# Nanobody variants against hydrogenase-1 expression protein HyaE

Target, HyaE from Rhodobacterales: MTHPLVTRLTEEFGFPAFDDRVAFDAWRDRPGVQVAFVPGDAARNLETPDVAVILPELHMTFQRAFVVCVVGDGIERELRNETGVLKTPSLIFFRDGICLGGIARVRDWDDYMARIPRFLAARPAAEAPAVPTPAA

Starting nanobody (VHH): QVQLQESGGGLVQAGGSLRLSCAASGFSFRNYFMGWYRQAPGKEREFVAAIAPAGFTLYADSVKGRFTISRDNAKNTVYLQMNSLKPEDTAVYYCAAGRRIFTKRWDYWGQGTQVTVSS

This is the structural model for those sequences.
Amino acid sequence: MTHPLVTRLTEEFGFPAFDDRVAFDAWRDRPGVQVAFVPGDAARNLETPDVAVILPELHMTFQRAFVVCVVGDGIERELRNETGVLKTPSLIFFRDGICLGGIARVRDWDDYMARIPRFLAARPAAEAPAVPTPAA
Amino acid sequence: QVQLQESGGGLVQAGGSLRLSCAASGFSFRNYFMGWYRQAPGKEREFVAAIAPAGFTLYADSVKGRFTISRDNAKNTVYLQMNSLKPEDTAVYYCAAGRRIFTKRWDYWGQGTQVTVSS
Repeated sequence: MTHPLVTRLTEEFGFPAFDDRVAFDAWRDRPGVQVAFVPGDAARNLETPDVAVILPELHMTFQRAFVVCVVGDGIERELRNETGVLKTPSLIFFRDGICLGGIARVRDWDDYMARIPRFLAARPAAEAPAVPTPAA
Repeated sequence: QVQLQESGGGLVQAGGSLRLSCAASGFSFRNYFMGWYRQAPGKEREFVAAIAPAGFTLYADSVKGRFTISRDNAKNTVYLQMNSLKPEDTAVYYCAAGRRIFTKRWDYWGQGTQVTVSS
């Protein structure tokens, strides 16, 4: 929470920030799609402010089809290890409390436009598609 | 071939207004951040404003409330409306295009347009 553009997410856009695991779990373990922004070390990683700029734009573009939080330093490592989304900055997607995966590192705009709809396709209000049979 | 061509610069009295334009060609304009930078004599080039593909804007603190960046994706053009101009706004203004603001050099730059604000 040291970079002004990360602070903007909580102060201007109203996204909650969590530095406590119990509070984060309570927020995440709800119906629908939750997106956790994991900033990483903003002092060392210039990608962090690039993702922070894009995140409200993504939220608006997908018509608030997900809720957003900012992950604090106190729980960042645990969440990365638990979800397997190890590189930062990242966006980690959850549905009904279950990790769907994430988008690690900053991406071009059209890459987000291709990837995010796949996470949203399994929204709680829609029937989940059948799991594909793996190729031999 | 990529081109960024600035226009609209000139001499203006303090308190006045100017509108800069930057016409872009040769790349997928709607997928790019567009930005304005300026460089005063003897100073480093400094960030002025940027606009994201879907329209979110960022401004340097020194220009907030006075300058407005906008884009017209149909015309592949980005604008900088400069109001309440001060002598310290005197600089060459450069249009820039890139896929990021911070982690990557801006991919393309214009040649610049001079803005001179007399006291």

The site on HyaE is mostly helical. It mixes nonpolar residues, including L5, L46, P49, V53, I54 and W109, with the acidic D50 and E57, and a loop adds V106, R107 and D108. Numbering is sequential along each chain and follows no antibody scheme.

All structures and outcomes here reflect how a structure prediction model sees the interface, and none is measured in a lab. Each variant is made from, and compared with, the best design so far, called the reference. Residues belong to the binder unless identified as the target's.

## CDR2 and CDR3 along the target's helices

P53→Y changes a CDR2 proline whose contacts are unknown, because the starting design cannot be placed reliably on HyaE. The variant ranks far higher and becomes the reference. Y53 lies against target I54 and W109, and its backbone hydrogen-bonds to target E57. The ring probably covers a nonpolar patch, while replacing proline also frees a backbone NH that can donate to a carboxylate.

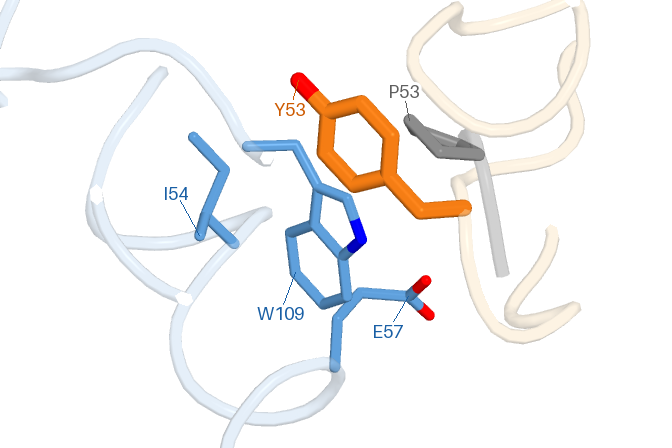
P53→Y beside target I54, E57 and W109, with the old side chain in gray, the new one in orange and target residues in blue. Each close-up shows one of several predicted models, with close polar atoms joined by dashes; the text counts only contacts that most of the models share.

Next door, A54→R replaces an alanine that touches target E57 and bonds to it through the backbone. The mutation is predicted to stabilize the complex and is carried forward. Arginine keeps those contacts and also reaches target W109, so the gain may come from laying its long side chain against the indole.

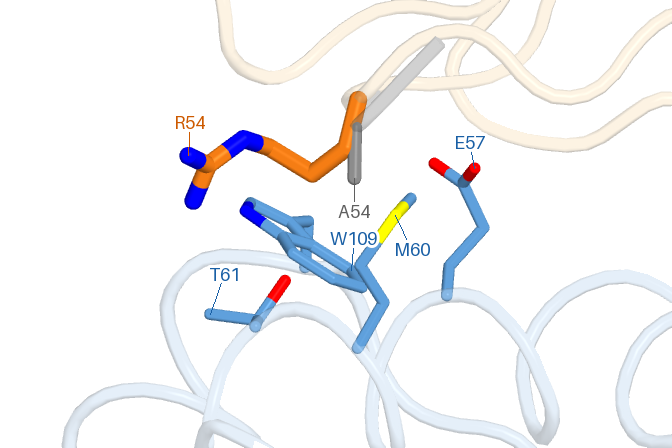
A54→R with target E57, M60, T61 and W109.

Y53→L/R99→S exchanges the tyrosine on target I54 and W109, along with a CDR3 arginine that only grazes target D108. This pair underperforms by a wide margin in silico and is dropped. S99 hydrogen-bonds to target D108, but L53 no longer reaches target I54, and binder residues 54 to 56 each lose a contact. Leucine may be too small to seat CDR2, though the effect of S99 cannot be separated out.

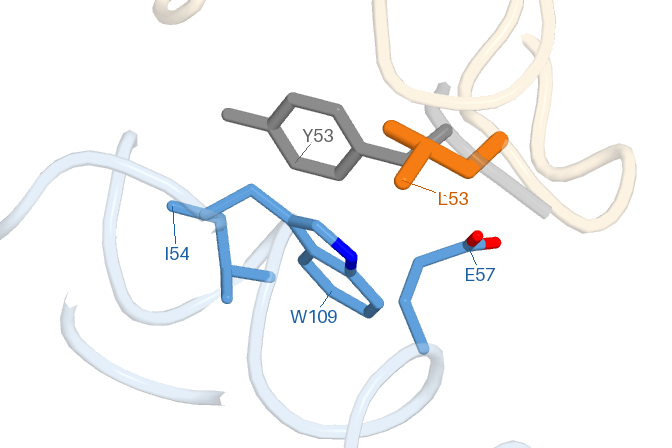
Y53→L with target I54, E57 and W109.

F56→S/F102→S removes two aromatic rings. F56 rests on target F13, P56, E57 and M60, and F102 on target L5, L46, P49 and D50. The variant ranks lower, so the reference stands. S56 adds a side-chain hydrogen bond to target E57, whereas S102 makes no lasting contact, and CDR1 picks up contacts around target D108 to D110. Lost nonpolar burial is a likely cost, but neither mutation is tested alone.

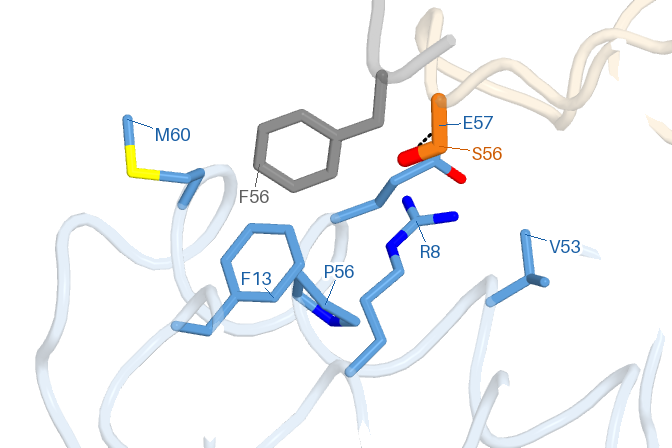
F56→S among target R8, F13, V53, P56, E57 and M60.

In R54→V/F56→T, β-branched residues replace the arginine on target E57 and W109 and the phenylalanine that spans target F13 to M60. The combination outperforms the reference in silico, and both mutations are kept. V54 and T56 stay on target E57, T56 adds a side-chain hydrogen bond to it, and L58 now meets target L5 and V53. Smaller side chains may let CDR2 settle closer, although the credit belongs to the pair.

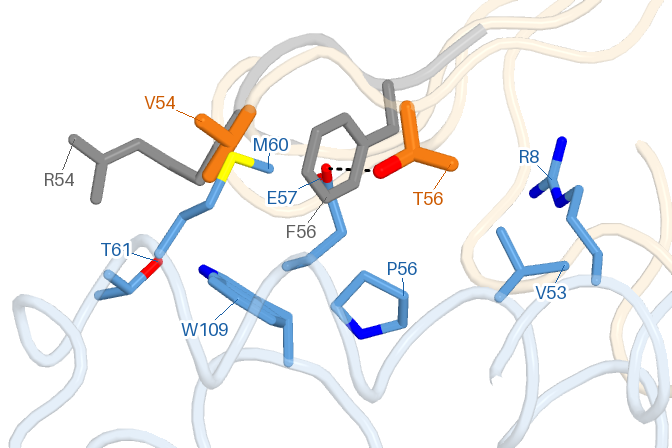
R54→V/F56→T with target R8, V53, P56, E57, M60, T61 and W109.

## The flanks of CDR2 and the tip of CDR3

L58→G strips away the side chain that now sits on target L5 and V53. The prediction is a strongly destabilized complex, and leucine stays. Glycine has no steady partner, and neighboring T57 loses its backbone hydrogen bond to target R8. Leucine probably anchors this end of CDR2 on a nonpolar surface, and glycine may loosen the backbone as well.

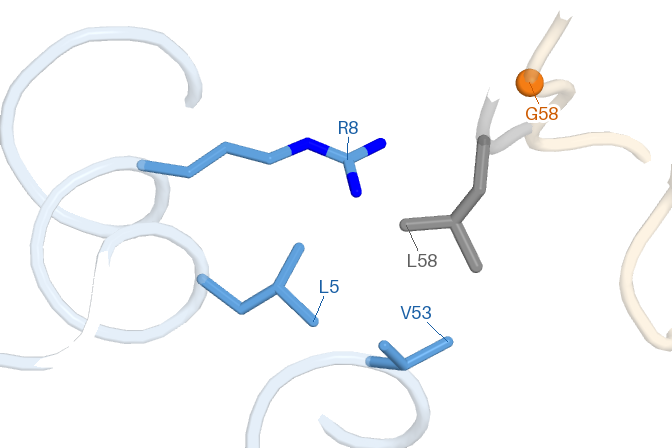
L58→G with target L5, R8 and V53.

T103→A trims a CDR3 threonine that contacts target L46 and E47 and hydrogen-bonds to target D50 through both backbone and side chain. The ranking is essentially unchanged, and the reference keeps threonine. Alanine retains all of this except the side-chain bond, which suggests that the hydroxyl matters little. The salt bridge from K104 to target D108 also disappears without evident cost.

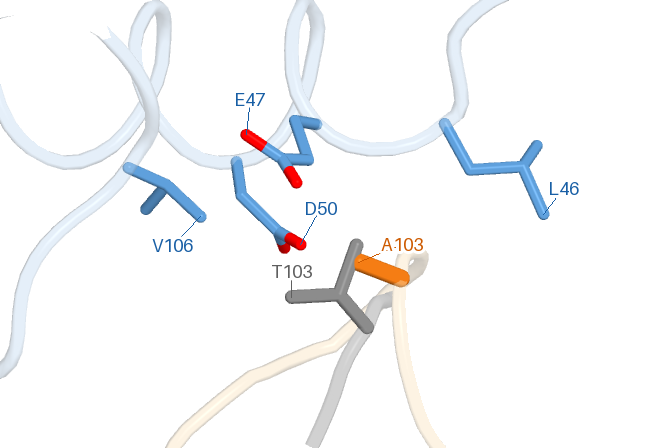
T103→A with target L46, E47, D50 and V106.

A52→H puts a ring where a methyl group meets target E57. It ranks far lower and is set aside. The model no longer settles on a binding position, so there are no new contacts to read. A plausible inference is that histidine does not fit the narrow space between CDR2 and the target helix.

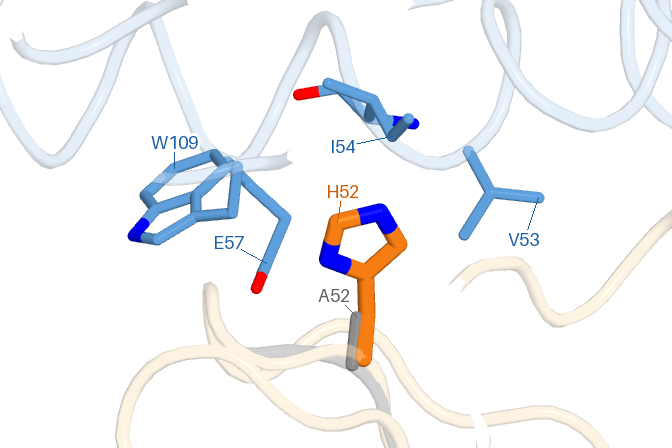
A52→H, with the variant laid onto the reference pose, near target V53, I54, E57 and W109.

V54→S/F102→S substitutes serine for the valine beside target E57 and for the phenylalanine on target L5, L46, P49 and D50. In silico, the variant underperforms severely and is not kept. It has no dependable placement on HyaE. Both variants carrying S102 fall behind, which points to a need for the ring, but each also carries a second mutation.

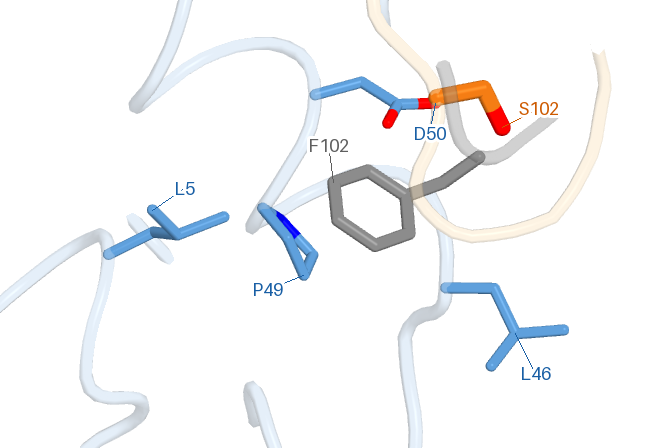
F102→S with target L5, L46, P49 and D50.

## CDR1 near target W109

R30→S shortens a CDR1 arginine that just brushes target W109. The variant ranks about level with the reference, which is retained. Serine makes the same glancing contact, so this position probably lies too far out for its length or charge to count for much.

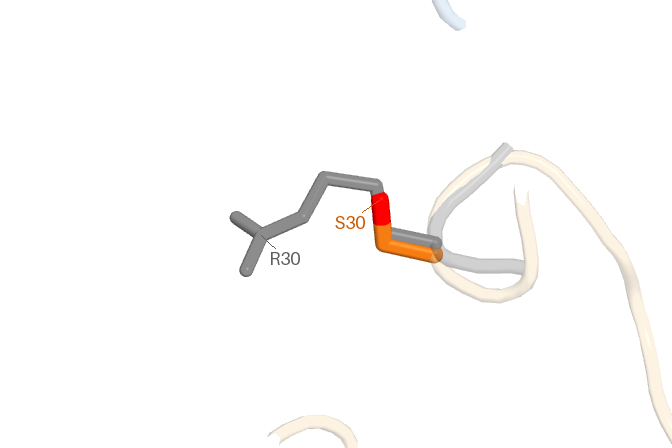
R30→S, with no target residue near enough to draw.

## The loops around target E57 and D50

Y53→P/T56→R alters the tyrosine on target I54 and W109 and the threonine on target E57, both of which hydrogen-bond to that glutamate. The pair is predicted to destabilize the complex greatly and is discarded. As with the starting design, which also has P53, no convincing pose emerges. Proline lacks both the aromatic ring and the backbone NH, which may be explanation enough, so the effect of R56 remains unknown.

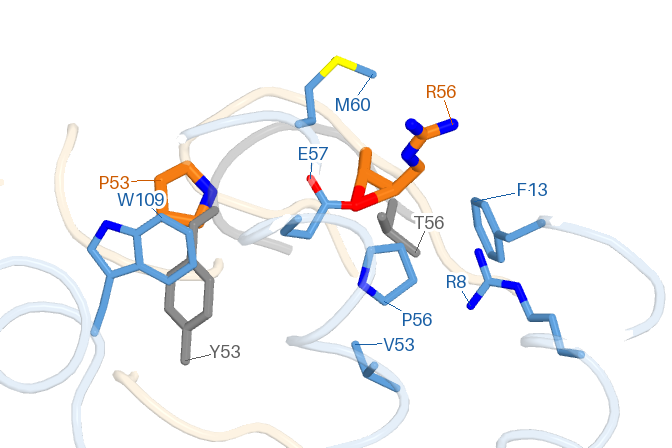
Y53→P/T56→R with target R8, F13, V53, P56, E57, M60 and W109.

I101→K brings a positive charge to a CDR3 position whose backbone hydrogen-bonds to target D50. The result ranks much lower, and isoleucine remains. Lysine forms no salt bridge and hardly meets target D50 at all. The backbone bond is gone, and CDR2 loses contacts with target V53 and E57 while CDR1 gains others. Isoleucine may help hold CDR3 in the shape that presents its backbone to the aspartate.

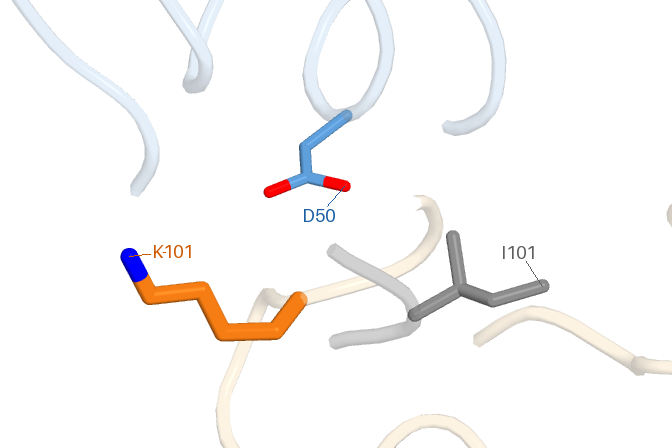
I101→K beside target D50.

Y53→N/L58→F places a small polar residue where tyrosine covers target I54 and W109, and a ring where leucine covers target L5 and V53. This variant falls far below the reference in the ranking and goes no further. Its pose is too uncertain to assign contacts. Losing the tyrosine ring would fit the other results at position 53, though crowding by F58 could contribute.

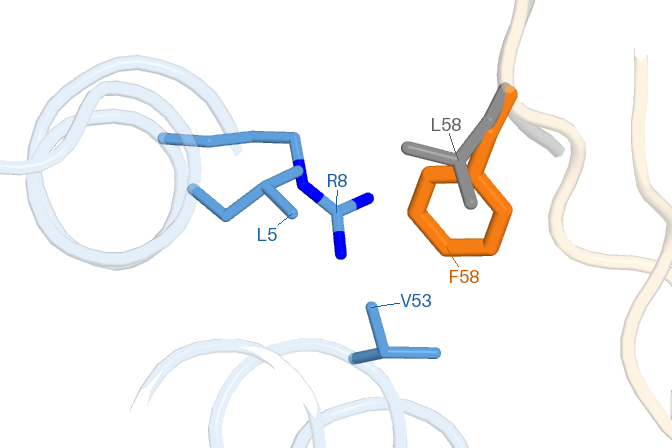
L58→F with target L5, R8 and V53.

T56→S removes only a methyl group from the threonine that touches and hydrogen-bonds to target E57. Serine underperforms in silico, so threonine is retained. The contacts with the glutamate all survive, but L58 slips off target L5. The contacts at position 56 do not explain the drop; perhaps the β-branch steadies the loop.

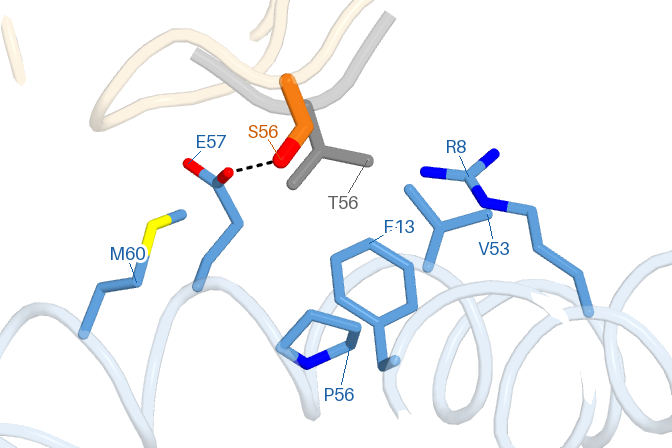
T56→S among target R8, F13, V53, P56, E57 and M60.

T103→H enlarges the residue that lies against target L46 and E47 and bonds to target D50. The mutation is predicted to destabilize the complex and is not adopted. Histidine touches only target L46, and contacts from A52, T56 and R100 are lost too. Since alanine is tolerated here, the likely problem is bulk that pushes the backbone away from target D50.

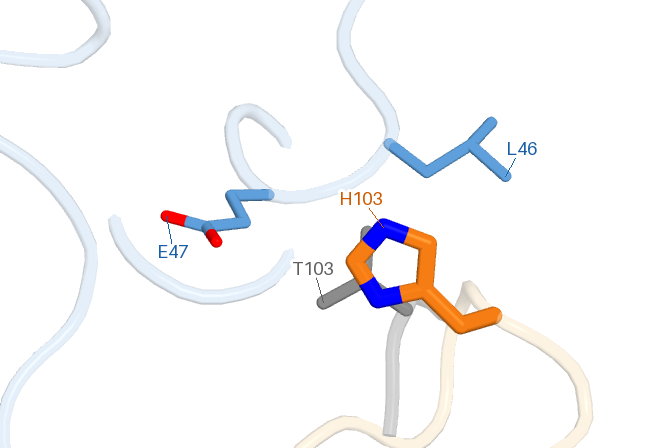
T103→H, with the old binder laid onto the new pose, near target L46 and E47.

T57→I makes a CDR2 threonine larger and nonpolar at a position whose backbone hydrogen-bonds to target R8. The variant ranks far lower, leaving the reference in place. I57 holds no persistent contact, L58 leaves target L5, and K104 loses its salt bridge to target D108. Because the original bond uses the backbone, the effect is probably indirect, through the shape of the loop.

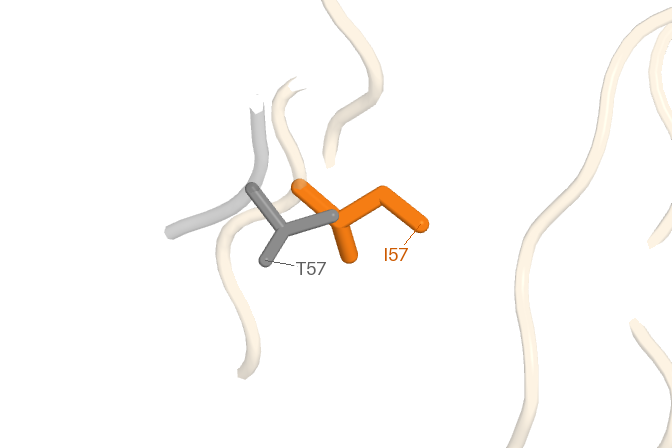
T57→I, with no target residue close enough to show.

## The whole interface

The best design carries P53→Y/A54→V/F56→T relative to the start. It ranks far higher than the starting nanobody, although its predicted interface is only moderately confident.

Final nanobody: QVQLQESGGGLVQAGGSLRLSCAASGFSFRNYFMGWYRQAPGKEREFVAAIAYVGTTLYADSVKGRFTISRDNAKNTVYLQMNSLKPEDTAVYYCAAGRRIFTKRWDYWGQGTQVTVSS

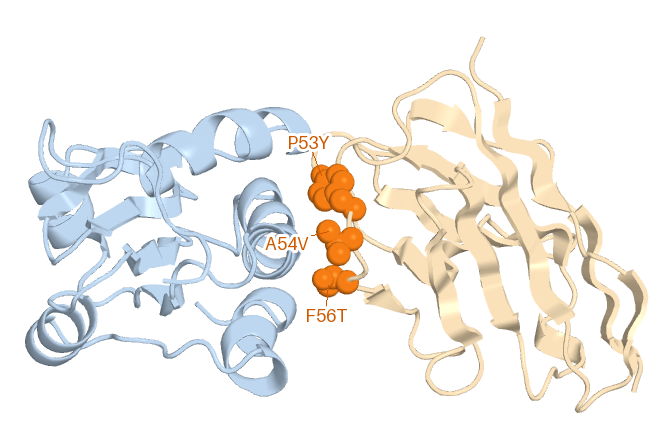
The final complex, with HyaE in pale blue, the nanobody in pale orange and the side chains that differ from the start as orange spheres.

The predictions favor a binder that offers loop backbone to the target's carboxylates, with binder residues 53 to 56 bonding to target E57 and 101 to 103 to target D50. Nonpolar side chains surround these bonds: an aromatic Y53 on target I54 and W109, L58 on target L5 and V53, and probably F102 on the patch around target L46 and P49. Position 56 prefers threonine to serine, and valine suits position 54 alongside it. R99, R100 and K104 pair with target D108, though the K104 bridge appears dispensable, and positions 30 and 103 tolerate smaller residues.

The same predictions argue against histidine's bulk at binder positions 52 and 103, giving up the ring at 53, isoleucine at 57, glycine at 58, and lysine at 101, even with an acidic target residue close by.